# A nanobody against a DUF3892 domain protein

The starting design is a nanobody (VHH) modelled against a DUF3892 domain-containing protein from the TACK group. All structures and outcomes here are computed predictions, not measurements.

Target: MGKWADYLISAVKYDTKNRIIQVRQHQDFGEKIDEGEIIDRDTLTSNLKHGKTYMTVFSSNNNWKPGDYVRIVKMSGSYSIRTDSNKVEHDNLKFVLELE

Starting nanobody: EVQLVESGGGLVQAGGSLRLSCAASGRTSSIGMMGWFRQAPGKERTFVARIIWSDGSTYYADSVKGRFTISRDNAKNTVYLQMNSLKPEDTAIYYCAALSIFSGGDLRTYWGQGTQVTVSS

Modelled complex:
């Protein structure tokens, strides 16, 4: 079954060090996209490392819009999760709705 | 509801070109992006290309980069797939798809009925 990505991310929560700690993901089954669930950073990281694809969606002017694919960028002893190809710690998830 | 109707499929010789069209109707204001998928005989439906409705940015599967071009006509709510340098492995049913995003955060994919593309050697 064709799908846009394995998952879509509609919301994100950051800790005080601007690390992603939780996301709301929606599984794309091709014919249906589910209602979504909250997962933690470890689950998101494991899915990305195992080749699962993620795409963001965000709200603009009371309309939801598709965003970009999510990637993991490995560094010495660490990693970051971001939506663009830039080699920068900052990501583009600023537009994704933040969880309370 | 969103309805999608594909057209432009047919039989073409290898190296040839075809242009597919997909017209959207119904609740089209909810469409965030449109795209094309294909299903070869005995295979799963796979992603080909998509275009984001608001800014026109595109993304292509590696197997079609440089040969296929997705485009849109916002006034007609229509997306196109220009397929050049066609190969026998491009033979498939091509499906138009739209990702709609509704108030309340609901996400839905709508599918067309598909159009057959056959590339002969």

Numbering is sequential along each chain, with no antibody scheme applied.

The nanobody surrounds the target's loop residue Trp4 with Met33 (CDR1), Phe37 (framework), Arg50 (CDR2), and Ala97, Leu99 and Thr109 (CDR3). Binder Ile101 lies against target Trp64 and Lys65, while binder Leu107 meets target Leu8, His26, Ile33 and Val57. The framework's Arg45 and Trp111 hydrogen-bond to the backbone of target Gly2 and Gly30, respectively.

Each variant is made from, and compared with, the best design so far, called the working design.

## 1. G35F/I101H

This variant ranks far lower, and the model cannot place it reliably. Gly35, in CDR1, originally grazes target Trp4, so a phenyl ring may crowd that spot. Histidine also brings polarity beside target Trp64, and either edit could be responsible.

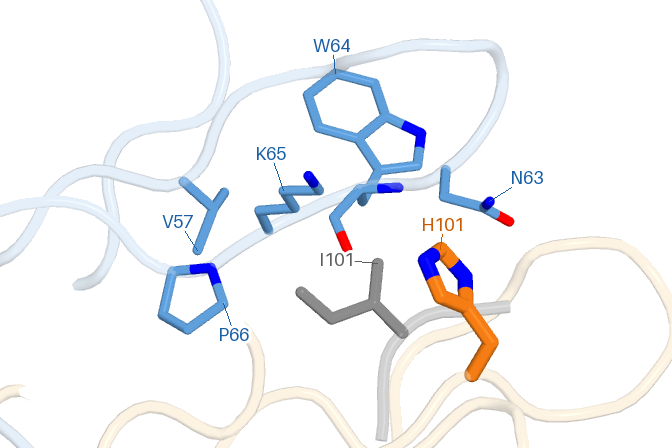
I101H, laid onto the earlier pose, is shown near target Val57, Trp64, Lys65 and Pro66, with the old side chain gray, the new one orange and target residues blue. Dashes in these pictures mark polar contacts in a single prediction; the description keeps to bonds found in a majority of the models.

## 2. T109I

Predicted binding worsens with T109I, and the pose becomes uncertain. Thr109 both touches and hydrogen-bonds to target Trp4. Isoleucine keeps the branched shape but lacks the hydroxyl, which suggests that the hydrogen bond matters.

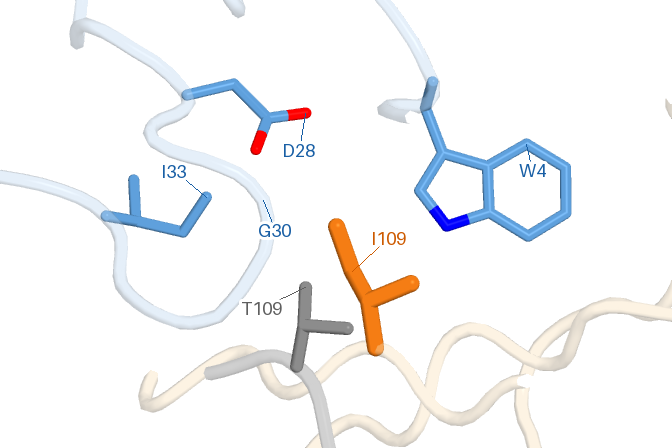
T109I is shown with target Trp4, Asp28, Gly30 and Ile33.

## 3. I101W

I101W leaves the ranking about the same. The indole adds contacts with target Val57 and Pro66, but binder Leu107 loses target Leu8, and binder Trp111 loses target Gly30. Gains and losses may cancel, and the edit is not kept.

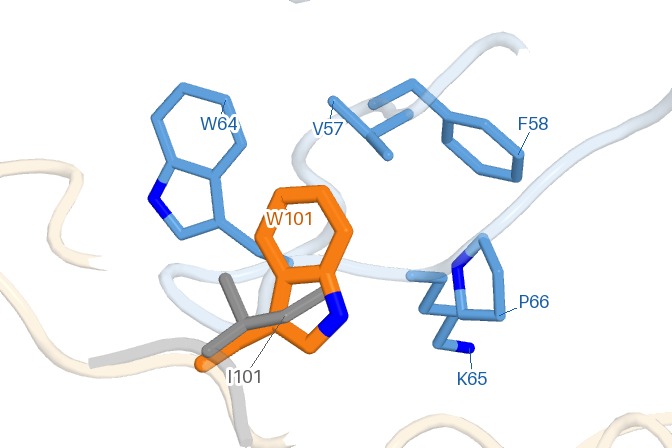
I101W is shown with target Val57, Phe58, Trp64, Lys65 and Pro66.

## 4. G35K/G105A

The modelled interaction gets weaker, with no dependable pose. Lysine puts a long, charged chain where Gly35 skims target Trp4. Alanine could also restrict CDR3, where Gly105 brushes target Trp64, so the cause remains open.

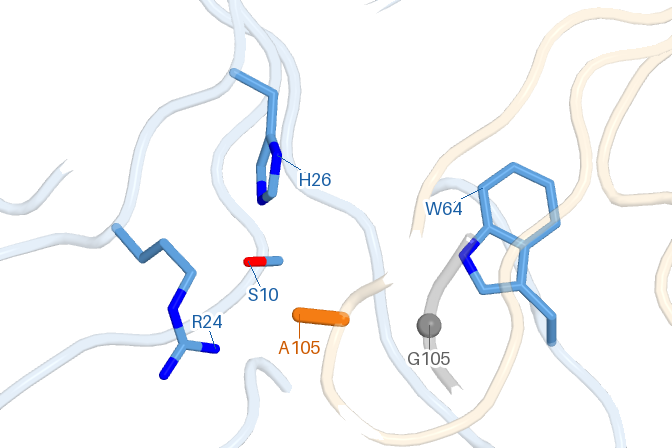
G105A is shown with target Ser10, Arg24, His26 and Trp64.

## 5. R50T/I101L

Predicted binding is essentially unchanged, although the pose shifts. Thr50 keeps arginine's contact with target Trp4 and adds Tyr69, while Leu101 retains target Lys65 but loses Trp64. Binder Arg45 and Ile52 let go of target Gly2 and Pro66, and binder Asp55 approaches the like-charged target Asp68. Neither edit is kept.

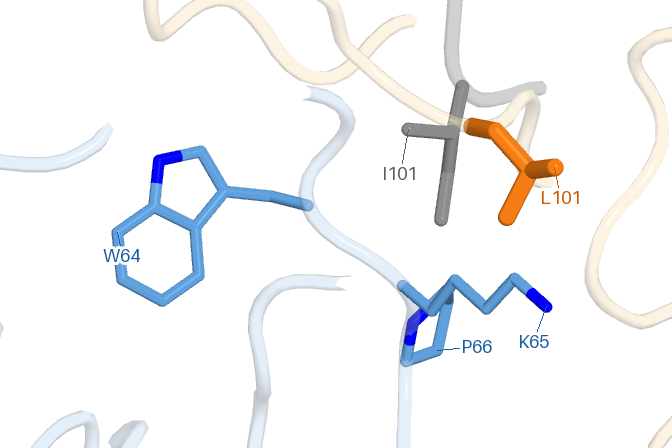
I101L is shown near target Trp64, Lys65 and Pro66, with the old binder laid onto the new pose.

## 6. L99I/I101L

This pair ranks lower and yields no trustworthy pose. Both CDR3 edits preserve hydrophobicity but move a branch point. Since variant 5 tolerates I101L, suspicion falls on Ile99 fitting poorly against target Trp4, though it is not tested alone.

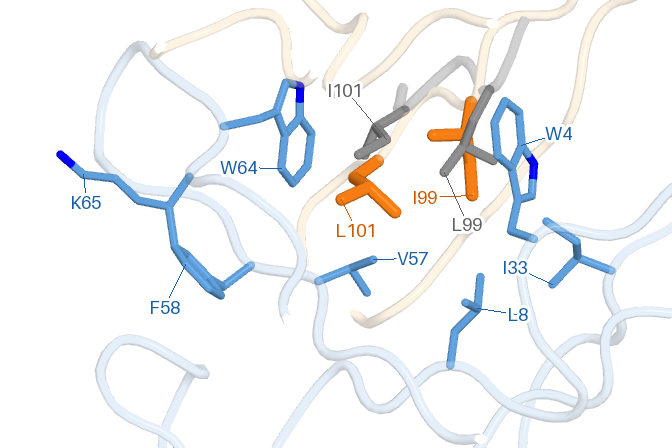
L99I and I101L are shown with target Trp4, Leu8, Ile33, Val57, Trp64 and Lys65.

## 7. L107F

With L107F, the nanobody is predicted to bind better. Phenylalanine touches the same target residues as leucine: Leu8, His26, Ile33 and Val57. Its broader ring probably fills this largely hydrophobic patch more completely, even though binder Trp111 loses packing against target Gly30. This becomes the working design.

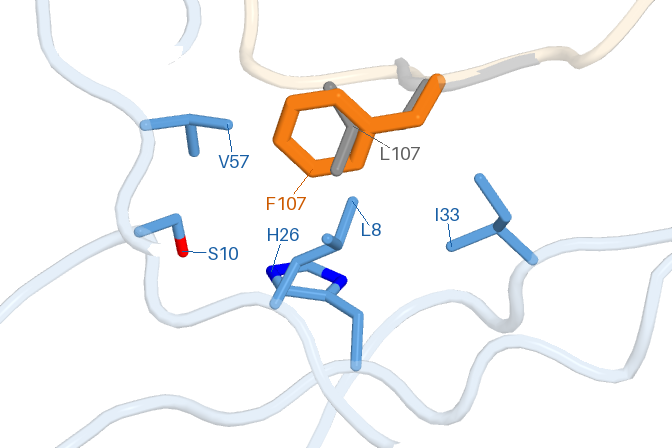
L107F is shown with target Leu8, Ser10, His26, Ile33 and Val57.

## 8. S54D/T109Y

The modelled interaction gets stronger, and both edits are carried forward. In CDR2, Ser54 merely touches target Lys65, whereas Asp54 forms a salt bridge with it. Tyr109 keeps a hydrogen bond to target Trp4, adds others to its backbone and to Asp28, and spreads along Gly30 to Ile33. Binder Gly104 also gains a backbone hydrogen bond to target Ser10. Either edit could supply the gain.

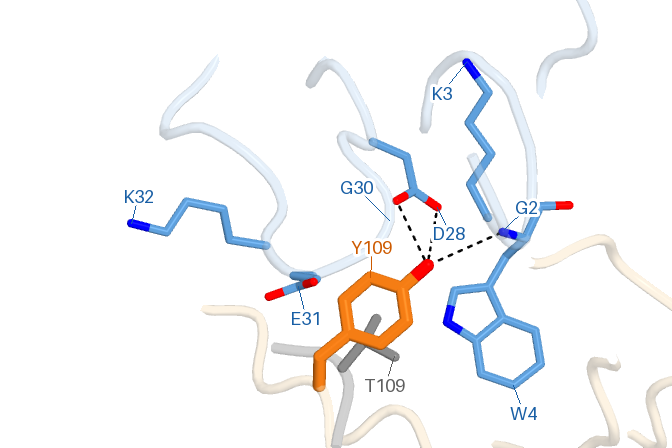
T109Y is shown with target Gly2, Lys3, Trp4, Asp28, Gly30, Glu31 and Lys32.

## 9. I101M

On this working design, I101M ranks far lower. Methionine touches target Val57, Trp64, Lys65 and Pro66, just as isoleucine now does. Binder Phe107 gains target Trp64, while binder Gly104 loses backbone hydrogen bonds to target Ser10 and His26. CDR3 appears to settle differently, but the contacts do not establish why the drop is so large.

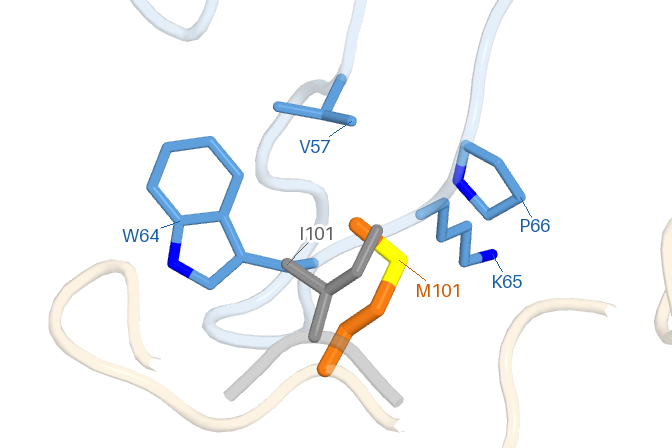
I101M is shown with target Val57, Trp64, Lys65 and Pro66.

## 10. S57G/Y109T

This variant ranks higher and becomes the working design. Position 57, in CDR2, makes no lasting target contact as serine or glycine. Restoring Thr109 gives up tyrosine's wider reach but retains packing and a hydrogen bond with target Trp4. The contacts do not explain the gain, though tyrosine's extra ones appear dispensable.

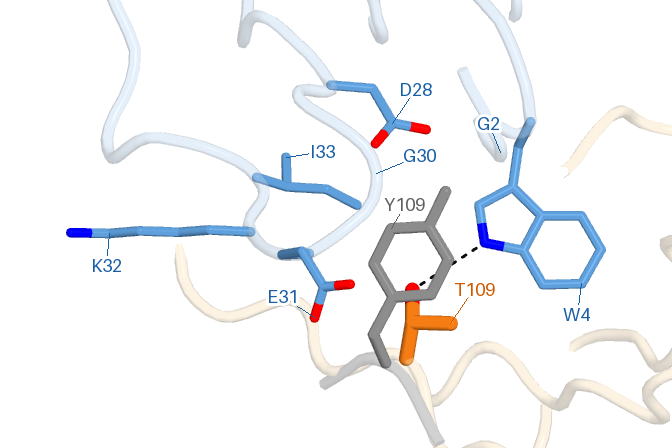
Y109T is shown with target Gly2, Trp4, Asp28, Gly30, Glu31, Lys32 and Ile33.

## 11. M34V/R108Y

Predicted binding becomes much worse. Position 34, in CDR1, only grazes target Trp4 before and after. In CDR3, Arg108 has no persistent partner, and tyrosine just brushes target Glu31. Binder Gly104 again loses its bonds to target Ser10 and His26, so any harm may be indirect.

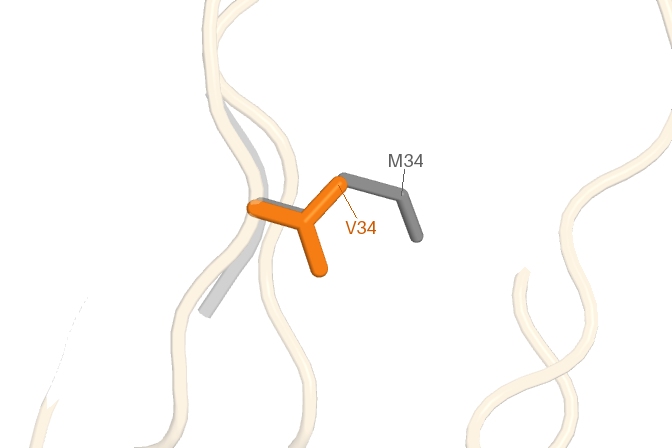
M34V is shown with no target residue close enough to be drawn.

## 12. G32A/S103A

The modelled interaction weakens sharply. Ala32, in CDR1, firms up glycine's slight contact with target Pro66, while Ala103, in CDR3, loses serine's light touch on target Trp64. Binder Ile101 loses target Pro66, and hydrogen bonds from binder Glu44 and Gly104 to target Met1 and Ser10 disappear. These small edits may disturb the loops' shapes.

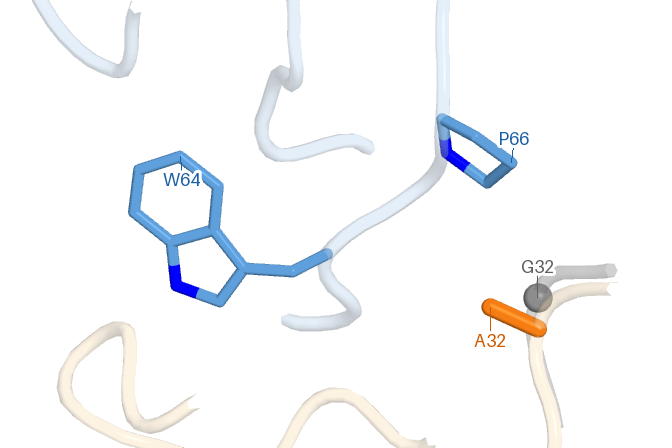
G32A is shown with target Trp64 and Pro66.

## 13. M34V/I101M

Together these edits rank higher, and both enter the working design. Val34 remains marginal to target Trp4, and Met101 keeps isoleucine's four partners. Binder Phe107 extends to target Ser10 and Trp64, and binder Trp111 hydrogen-bonds to the backbone of target Gly30.

Gly104 loses the same bonds as in variants 9 and 11, so that loss alone cannot explain their poor rankings. Each edit appeared in one of those variants, and its effect seems to depend on the surrounding sequence.

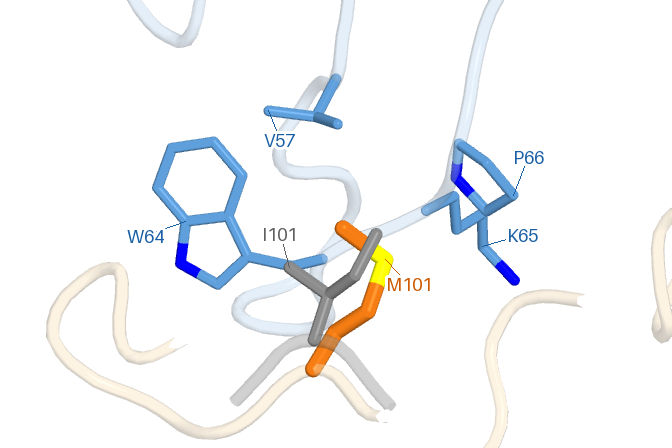
I101M is shown with target Val57, Trp64, Lys65 and Pro66.

## 14. G35R

G35R is predicted to bind far worse, and no reliable pose emerges. This edit isolates position 35, beside target Trp4. Along with the phenylalanine and lysine variants, it suggests there is no room for a large side chain, charged or not.

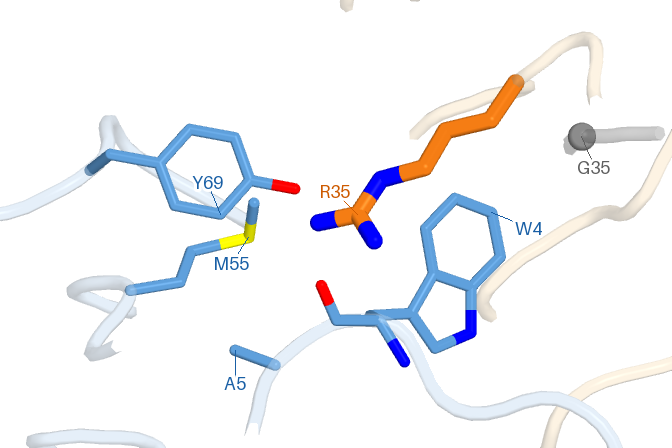
G35R is shown with target Trp4, Ala5, Met55 and Tyr69.

## 15. M101L/F107L

The ranking falls steeply with two leucines. Leu101 loses target Pro66, and Leu107 loses target Ser10, Val57 and Trp64. Reduced coverage of this surface is a plausible cause, consistent with variant 7, though the two edits cannot be separated.

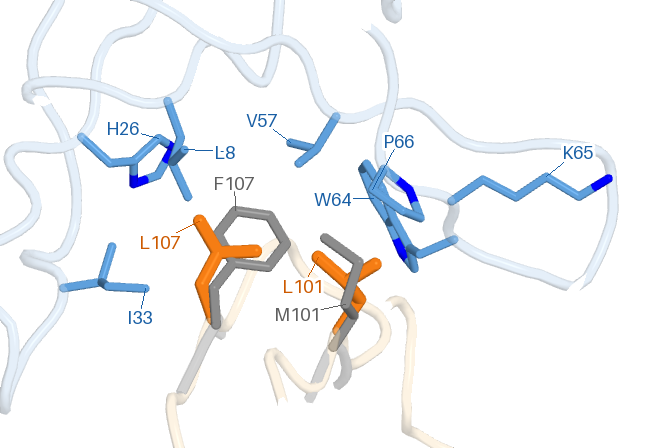
M101L and F107L are shown with target Leu8, His26, Ile33, Val57, Trp64, Lys65 and Pro66.

## 16. L99F/T109L

This variant is predicted to bind much worse. Phe99 keeps target Trp4 and reaches Leu8 and Ile33, perhaps displacing binder Phe107, which loses Leu8. Leu109 leaves target Trp4 for Glu31, Lys32 and Ile33, forfeiting the hydrogen bond. Either change could contribute.

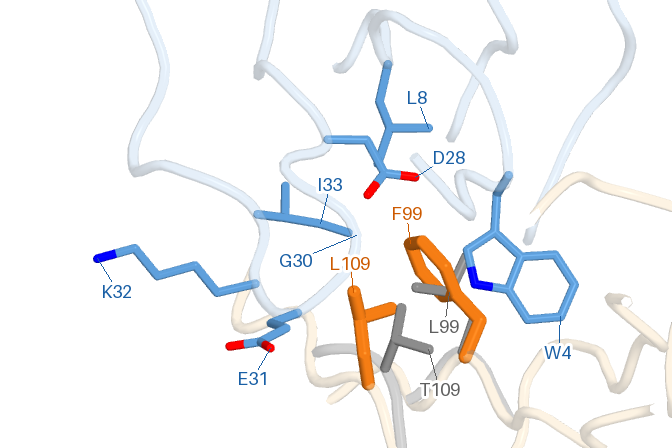
L99F and T109L are shown with target Trp4, Leu8, Asp28, Gly30, Glu31, Lys32 and Ile33.

## The final design

Variant 13 is the best overall. It carries M34V/S54D/S57G/I101M/L107F, ranks far above the start, and has a confidently predicted interface.

Final nanobody: EVQLVESGGGLVQAGGSLRLSCAASGRTSSIGMVGWFRQAPGKERTFVARIIWDDGGTYYADSVKGRFTISRDNAKNTVYLQMNSLKPEDTAIYYCAALSMFSGGDFRTYWGQGTQVTVSS

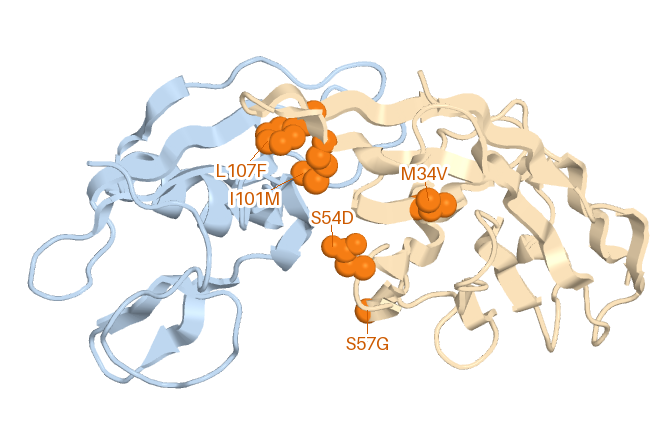
The final complex is shown with the target pale blue, the binder pale orange and side chains that differ from the start as orange spheres.

## What the target wants

The predictions favor a snug, mostly hydrophobic enclosure for target Trp4, built from binder Met33, Phe37, Ala97 and Leu99. Position 109 does best with a side chain that can hydrogen-bond to Trp4, and threonine suffices.

They also favor phenylalanine at binder position 107, covering target Leu8, His26, Ile33 and Val57. This is the only gain isolated by a single edit. Position 101 suits a hydrophobic side chain along target Trp64 to Pro66, with the best choice depending on context. Binder Asp54 complements target Lys65, although its separate benefit is untested.

The predictions disfavor large residues in place of binder Gly35 and purely hydrocarbon side chains at 109. Replacing binder Leu99, Gly32 or Ser103 also looks risky, on evidence from paired edits only. Extra contacts alone are no assurance of better predicted binding.